# Reshaping a minibinder against a DUF4431 domain-containing protein

The surface covered by this 68-residue minibinder consisted mostly of loops, with a histidine-rich stretch, a nearby tyrosine and an acidic patch beside a leucine. It belonged to the target, a DUF4431 domain-containing protein from Terriglobia. Every structure and outcome here reflects a computational model's view of the interface, not a laboratory measurement.

Target sequence: MSLPRTGVLLLLVLSLSCPAQVELSGCRSYEPAVVALHGTLVRKTFAGPPNYRDIRKGDKAETYWLLNLDSPICLNEDKAEPDLNPAQKNVRRVQLVLDQEAYEHFKAMLGKRVVATGSLFGAHTGHHHTPVLLRVSSLEQPHWN

Starting binder: QRYSFQYLKEFLNRRADEPPSAVRRALIRLAIRIRRRHADGGDDDDDEDIEMTDADYAELEALLAADQ

The predicted pose of the binder on its target:
């Protein structure tokens, strides 16, 4: 008695090779993409809690660093999160997000031209004072030579 | 005891964790959608007067429960 052995169990491992949904439009991409932005590092004070409107009316002052970009950038929509990370045109400045140790480390760069490296995200709280922000991984003064 | 839009706004502002979790992103999307719907009436200064629909409340309550 011969036993047939033609049992091919086809494991349909779906091709998980995700299609590259990256379309090159000349604009930057939101996180997790890493970008390098060139600009002047500045510090600015904004109205904070509770109303984010007017320090003279009792709102707390909060101070953030911004990068005033040398040239405007645009951003592609993040199709996975289009409400948080919409397409942007003519972005001229971004608020920087740094941890507390980084603020102390980079303080000497205030007022200077820098290259800020990190990832971009869209404003989504009252503490976010520009439409697009950069989570900073490094700040460096540009090499001129 | 229903959560207001003001409560959602203050909840999100109090916890500026970054990058946000999946649940927190869903809460942010809800807040954006509610504000956009209301902004057709004009003024961002009116956050305290923003009306939430029954569907908004149900979504908020479900998301806050999932955040536990």

At the start, binder N13 in helix 1 lay against target Y52 and hydrogen-bonded to target G126 and H127. The binder's following loop met target H128 and R135. From helix 2, binder R25, R29 and R36 formed salt bridges with target E81 or D83, while binder I28 and I32 covered target L84.

Each mutant was made from the parent sequence, meaning the best design at that point. All replacements were in the binder.

## A16P and E61A

Given A16P and E61A, the mutant was expected to surpass the starting design in binding. Binder A16 had no stable contact, whereas P16 rested against target H127 and made a backbone hydrogen bond to target H128. Binder D17 also reached target V97, and position 61 stayed out of contact. Proline may have stiffened the loop, although neither replacement was tested alone. Both entered the parent sequence.

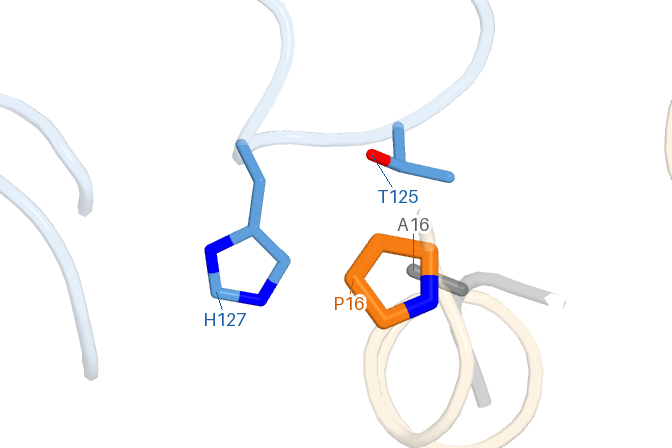
A16P beside target T125 and H127, with the old side chain gray, the new one orange and target residues blue. Each close-up shows one of several predicted models, with close polar atoms joined by dashes; only those that persist from model to model count as bonds in the text.

## P16A, E18A, D40A and Y57Q

P16A, E18A, D40A and Y57Q were evaluated together, and the predicted effect on binding was about neutral. Alanine 16 gave up proline's contacts, position 18 still only grazed target R135, and positions 40 and 57 remained uninvolved. The contacts did not explain why losing proline cost so little. The parent sequence was kept.

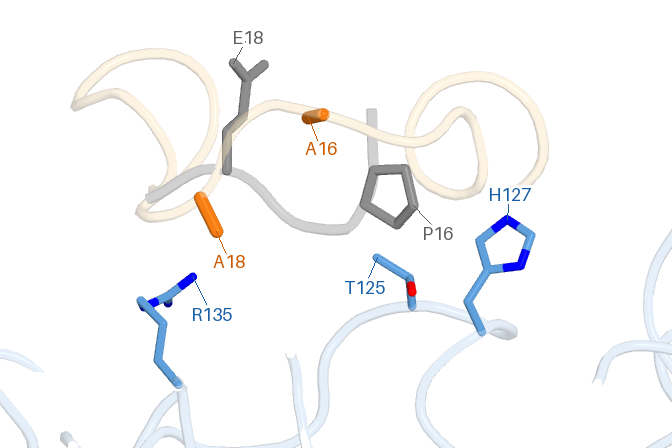
P16A and E18A with target T125, H127 and R135.

## A31K

Put simply, A31K was predicted to make the binder stick more tightly. Alanine had made no lasting contact from this spot on helix 2, but the longer lysine donated a hydrogen bond to the backbone of target H124. That added link plausibly explained the gain, and K31 was carried forward.

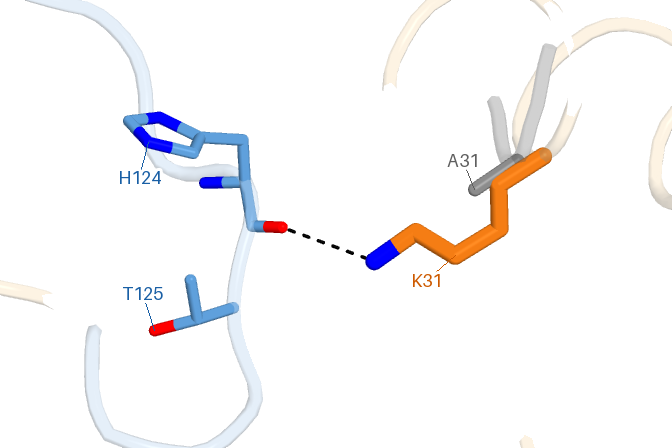
A31K with target H124 and T125.

## L12S, R36Y, D44Q and D45E

By the model's estimate, L12S, R36Y, D44Q and D45E left the binder holding far less tightly, and they were dropped. The mutant could not be placed reliably. In the parent sequence, R36 and D45 had formed salt bridges with target D83 and R53, respectively, while L12 brushed target T125. Tyrosine lacks the charge to pair with aspartate, making R36Y one possible cause.

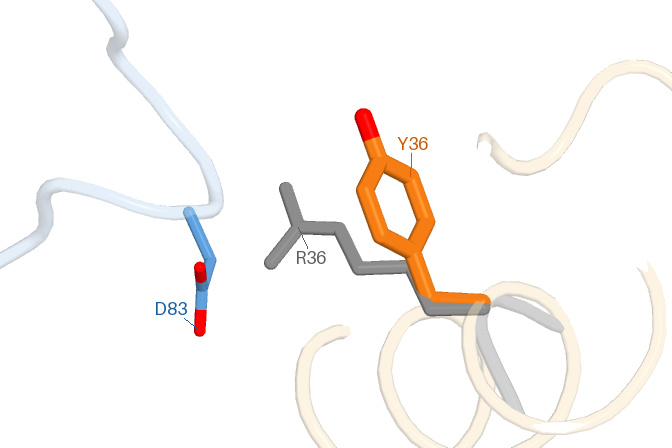
R36Y near target D83, with the mutant laid onto the earlier design's pose.

## N13D, P16H, I28T and R29N

With N13D, P16H, I28T and R29N, the mutant was expected to fall far short of the parent sequence in binding, and it was set aside. No dependable binding arrangement emerged. All four original residues had touched the target, spanning its tyrosine, histidine-rich loop and acidic patch, so the loss could not be assigned to any one replacement.

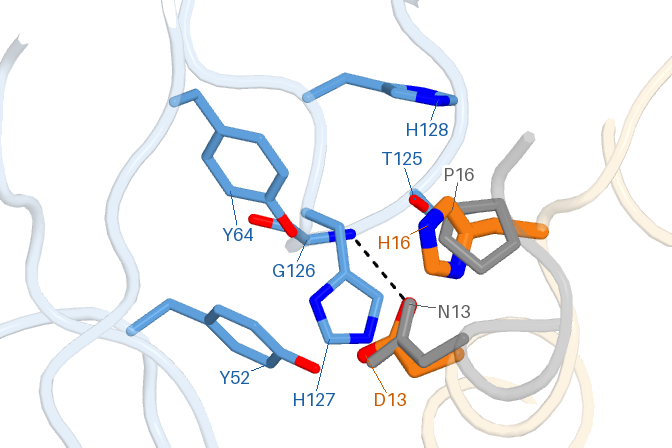
N13D and P16H with target Y52, Y64 and T125 through H128.

## P16S and K31M

For P16S and K31M, the computed call on binding was strongly unfavorable, and neither was kept. Serine lost proline's contacts with target T125, H127 and H128. Methionine, whose side chain cannot donate a hydrogen bond, merely skimmed target H124. Binder R25 also stopped resting against target E81. Loosening two holds on the same target loop may have compounded the cost.

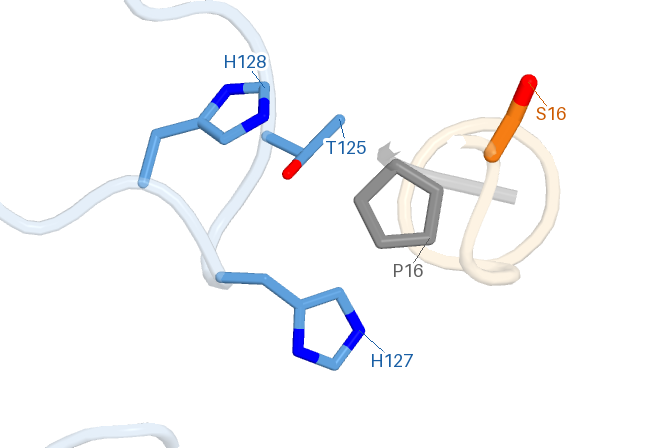
P16S with target T125, H127 and H128.

## I28V

In short, I28V weakened predicted binding, so the parent sequence stood. Valine, one carbon smaller, still met target L84 and H124, yet binder P16 lost its contacts with target T125, H127 and H128. In this background, trimming helix 2 may have shifted how the binder's loop sat.

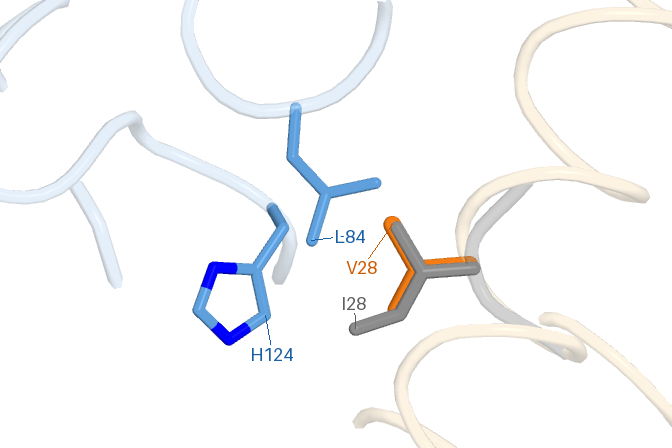
I28V with target L84 and H124.

## P16K and P19D

P16K and P19D probably left binding much weaker, according to the prediction, and were discarded. Binder P16 had lain along the target's histidine-rich loop and P19 against target R135, whereas the mutant had no trustworthy placement. Proline restricts backbone motion, so removing two may have made the loop too flexible.

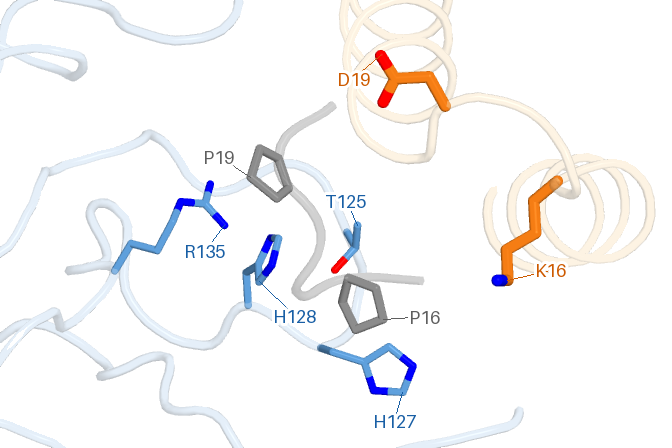
P16K and P19D laid onto the earlier design's pose, with target T125, H127, H128 and R135.

## R29I

Given R29I, the mutant was expected to bind less well than the parent sequence, which was retained. Isoleucine touched target D83 and L84 but could not reproduce arginine's salt bridge with target E81. Farther away, binder P16 lost target T125 and H128, and binder D17 lost target V97. Nonpolar contact apparently did not compensate for the missing charge.

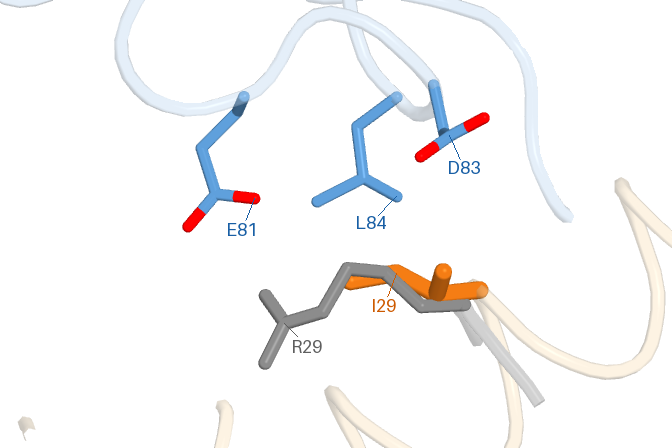
R29I with target E81, D83 and L84.

## P16R, R29K, I32M and D45Y

P16R, R29K, I32M and D45Y were assessed as a set, and the binding prediction was unfavorable. Arginine 16 added a salt bridge to target E62 and a hydrogen bond to target Y64, lysine 29 preserved the bridge to target E81, and binder D17 gained a hydrogen bond to target H128. However, position 32 moved from target D83 to H124, binder R36 lost its bridge to target D83, and tyrosine 45 gave up target R53. The losses seemingly outweighed the gains, and nothing was carried forward.

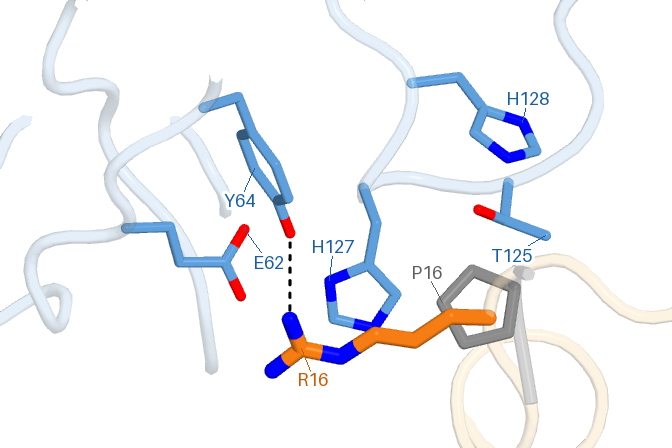
P16R with target E62, Y64, T125, H127 and H128.

## I28L and R29G

Put plainly, I28L and R29G made the modelled grip far weaker, and both were rejected. Leucine kept isoleucine's contacts with target L84 and H124. Glycine lost arginine's hold on target E81 and L84 and scarcely reached target D83. Because glycine also tends to destabilize helices, it was the likelier cause, though it was not tested alone.

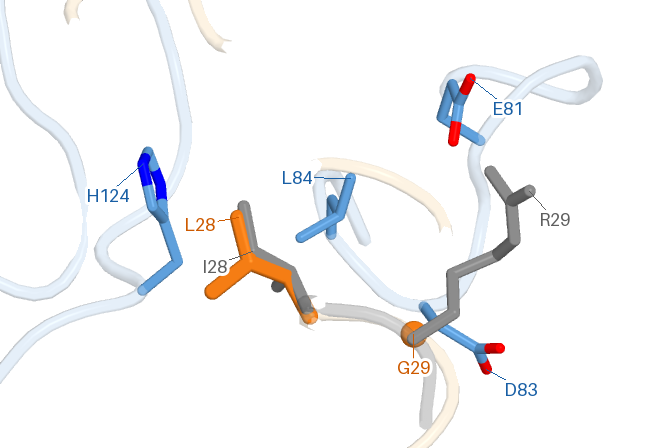
I28L and R29G with target E81, D83, L84 and H124.

## N13G, E18L, R29N and R36W

As modelled, N13G, E18L, R29N and R36W left the binder attached far less tightly, and the parent sequence stayed. No convincing complex formed. The mutant lacked the side chain that had met target Y52 and two arginines that had paired with target E81 and D83, which probably undermined both helices' attachment.

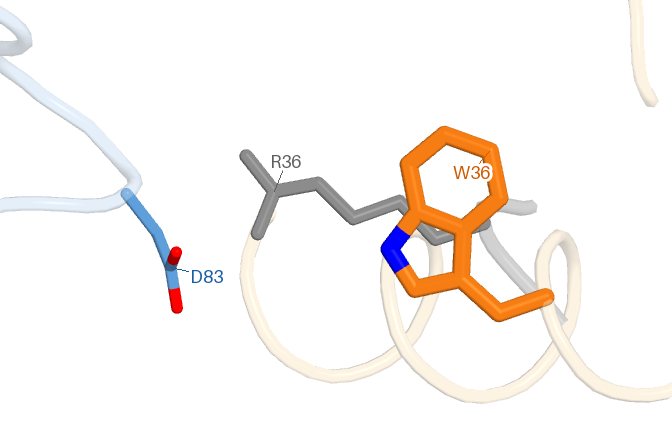
R36W near target D83, overlaid on the earlier design's pose.

## N13M and R29D

Carrying N13M and R29D, the mutant was expected to trail the parent sequence in binding by a wide margin, and it was not adopted. Its position on the target was uncertain. Aspartate 29 may have repelled target E81, formerly arginine's partner, while methionine may have fitted poorly where the compact, polar N13 had met target G126.

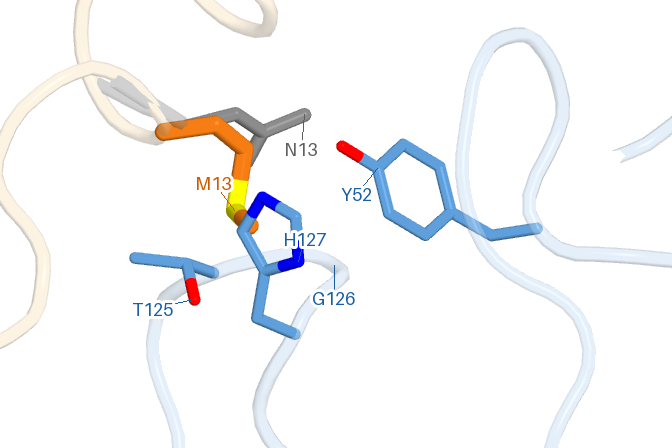
N13M overlaid on the earlier design's pose, with target Y52, T125, G126 and H127.

## R24Y

R24Y was evaluated alone, and its predicted effect on binding was unfavorable, so arginine stayed. Both side chains only brushed target T125 from helix 2, but in the mutant, binder P16 lost target T125, H127 and H128. The local contacts did not explain this, though the rigid ring might have disturbed the binder's loop.

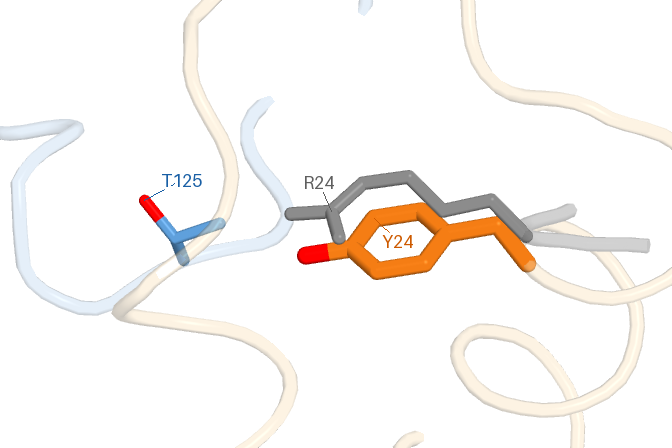
R24Y with target T125.

## P16T, K31H, R36K and D44G

Simply stated, P16T, K31H, R36K and D44G were predicted to make the binder stick much less tightly, and none was retained. Threonine 16 kept only target H127, histidine 31 lost the bond to target H124, and position 44 remained out of contact. Lysine 36 hardly reached target D83, suggesting that arginine's length mattered along with its charge.

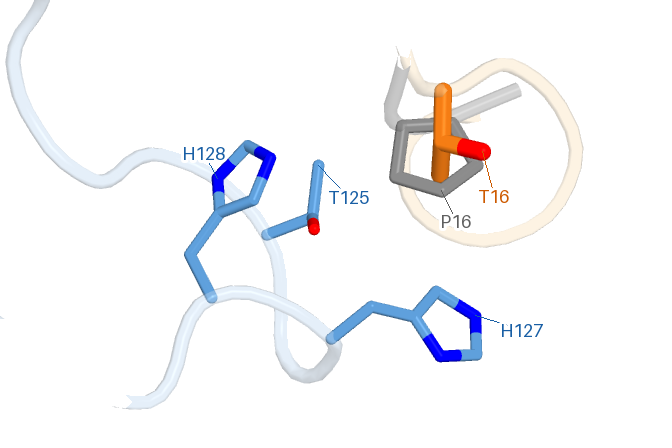
P16T with target T125, H127 and H128.

## K9R, N13D, P20L and I28V

By the model's estimate, K9R, N13D, P20L and I28V left the binder holding more tightly. Binder P20 had lacked a stable contact, but leucine settled against target L84 and H124. Aspartate 13 hydrogen-bonded to target Y52 while keeping the bonds to target G126 and H127, and arginine 9 just grazed target P50.

Valine 28 retained target H124, although both it and binder R29 lost target L84. Since I28V alone had been unfavorable, L20 may have compensated by covering the same patch. The individual contributions remained unresolved, and all four replacements were carried forward.

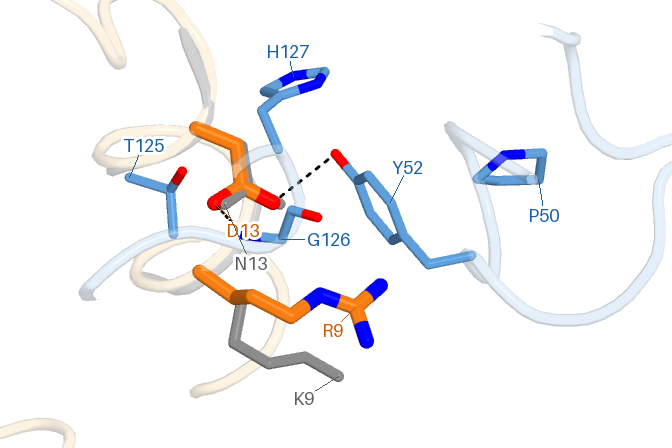
N13D and K9R with target P50, Y52, T125, G126 and H127.

## The resulting binder

The best design combined K9R, N13D, A16P, P20L, I28V, A31K and E61A. It was predicted to bind far better than the start, with a confidently modelled interface.

Final sequence: QRYSFQYLREFLDRRPDEPLSAVRRALVRLKIRIRRRHADGGDDDDDEDIEMTDADYAELAALLAADQ

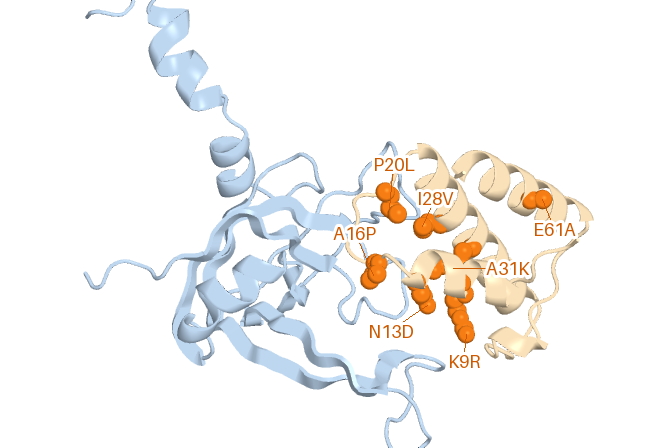
The whole final complex, with the target pale blue, the binder pale orange and side chains that differ from the start as orange spheres.

## What this target wants from a binder

Along the target's histidine-rich loop, the predictions favored a compact hydrogen-bonding residue at binder position 13 and lysine at 31, the only gain isolated by a single replacement. They also leaned toward prolines at 16 and 19, although one mutant lost P16 at little cost. Target L84 and H124 suited aliphatic side chains, supplied by binder L20 and V28. Target E81 and D83 suited arginines at binder positions 25, 29 and 36, with I32 alongside.

The predictions disfavored every mutant that removed the positive charge at binder position 29 or replaced K31 or R36, though most carried other changes too. They also argued against tyrosine at 24 and against shrinking I28 on its own, both of which cost contacts elsewhere, in the binder's loop.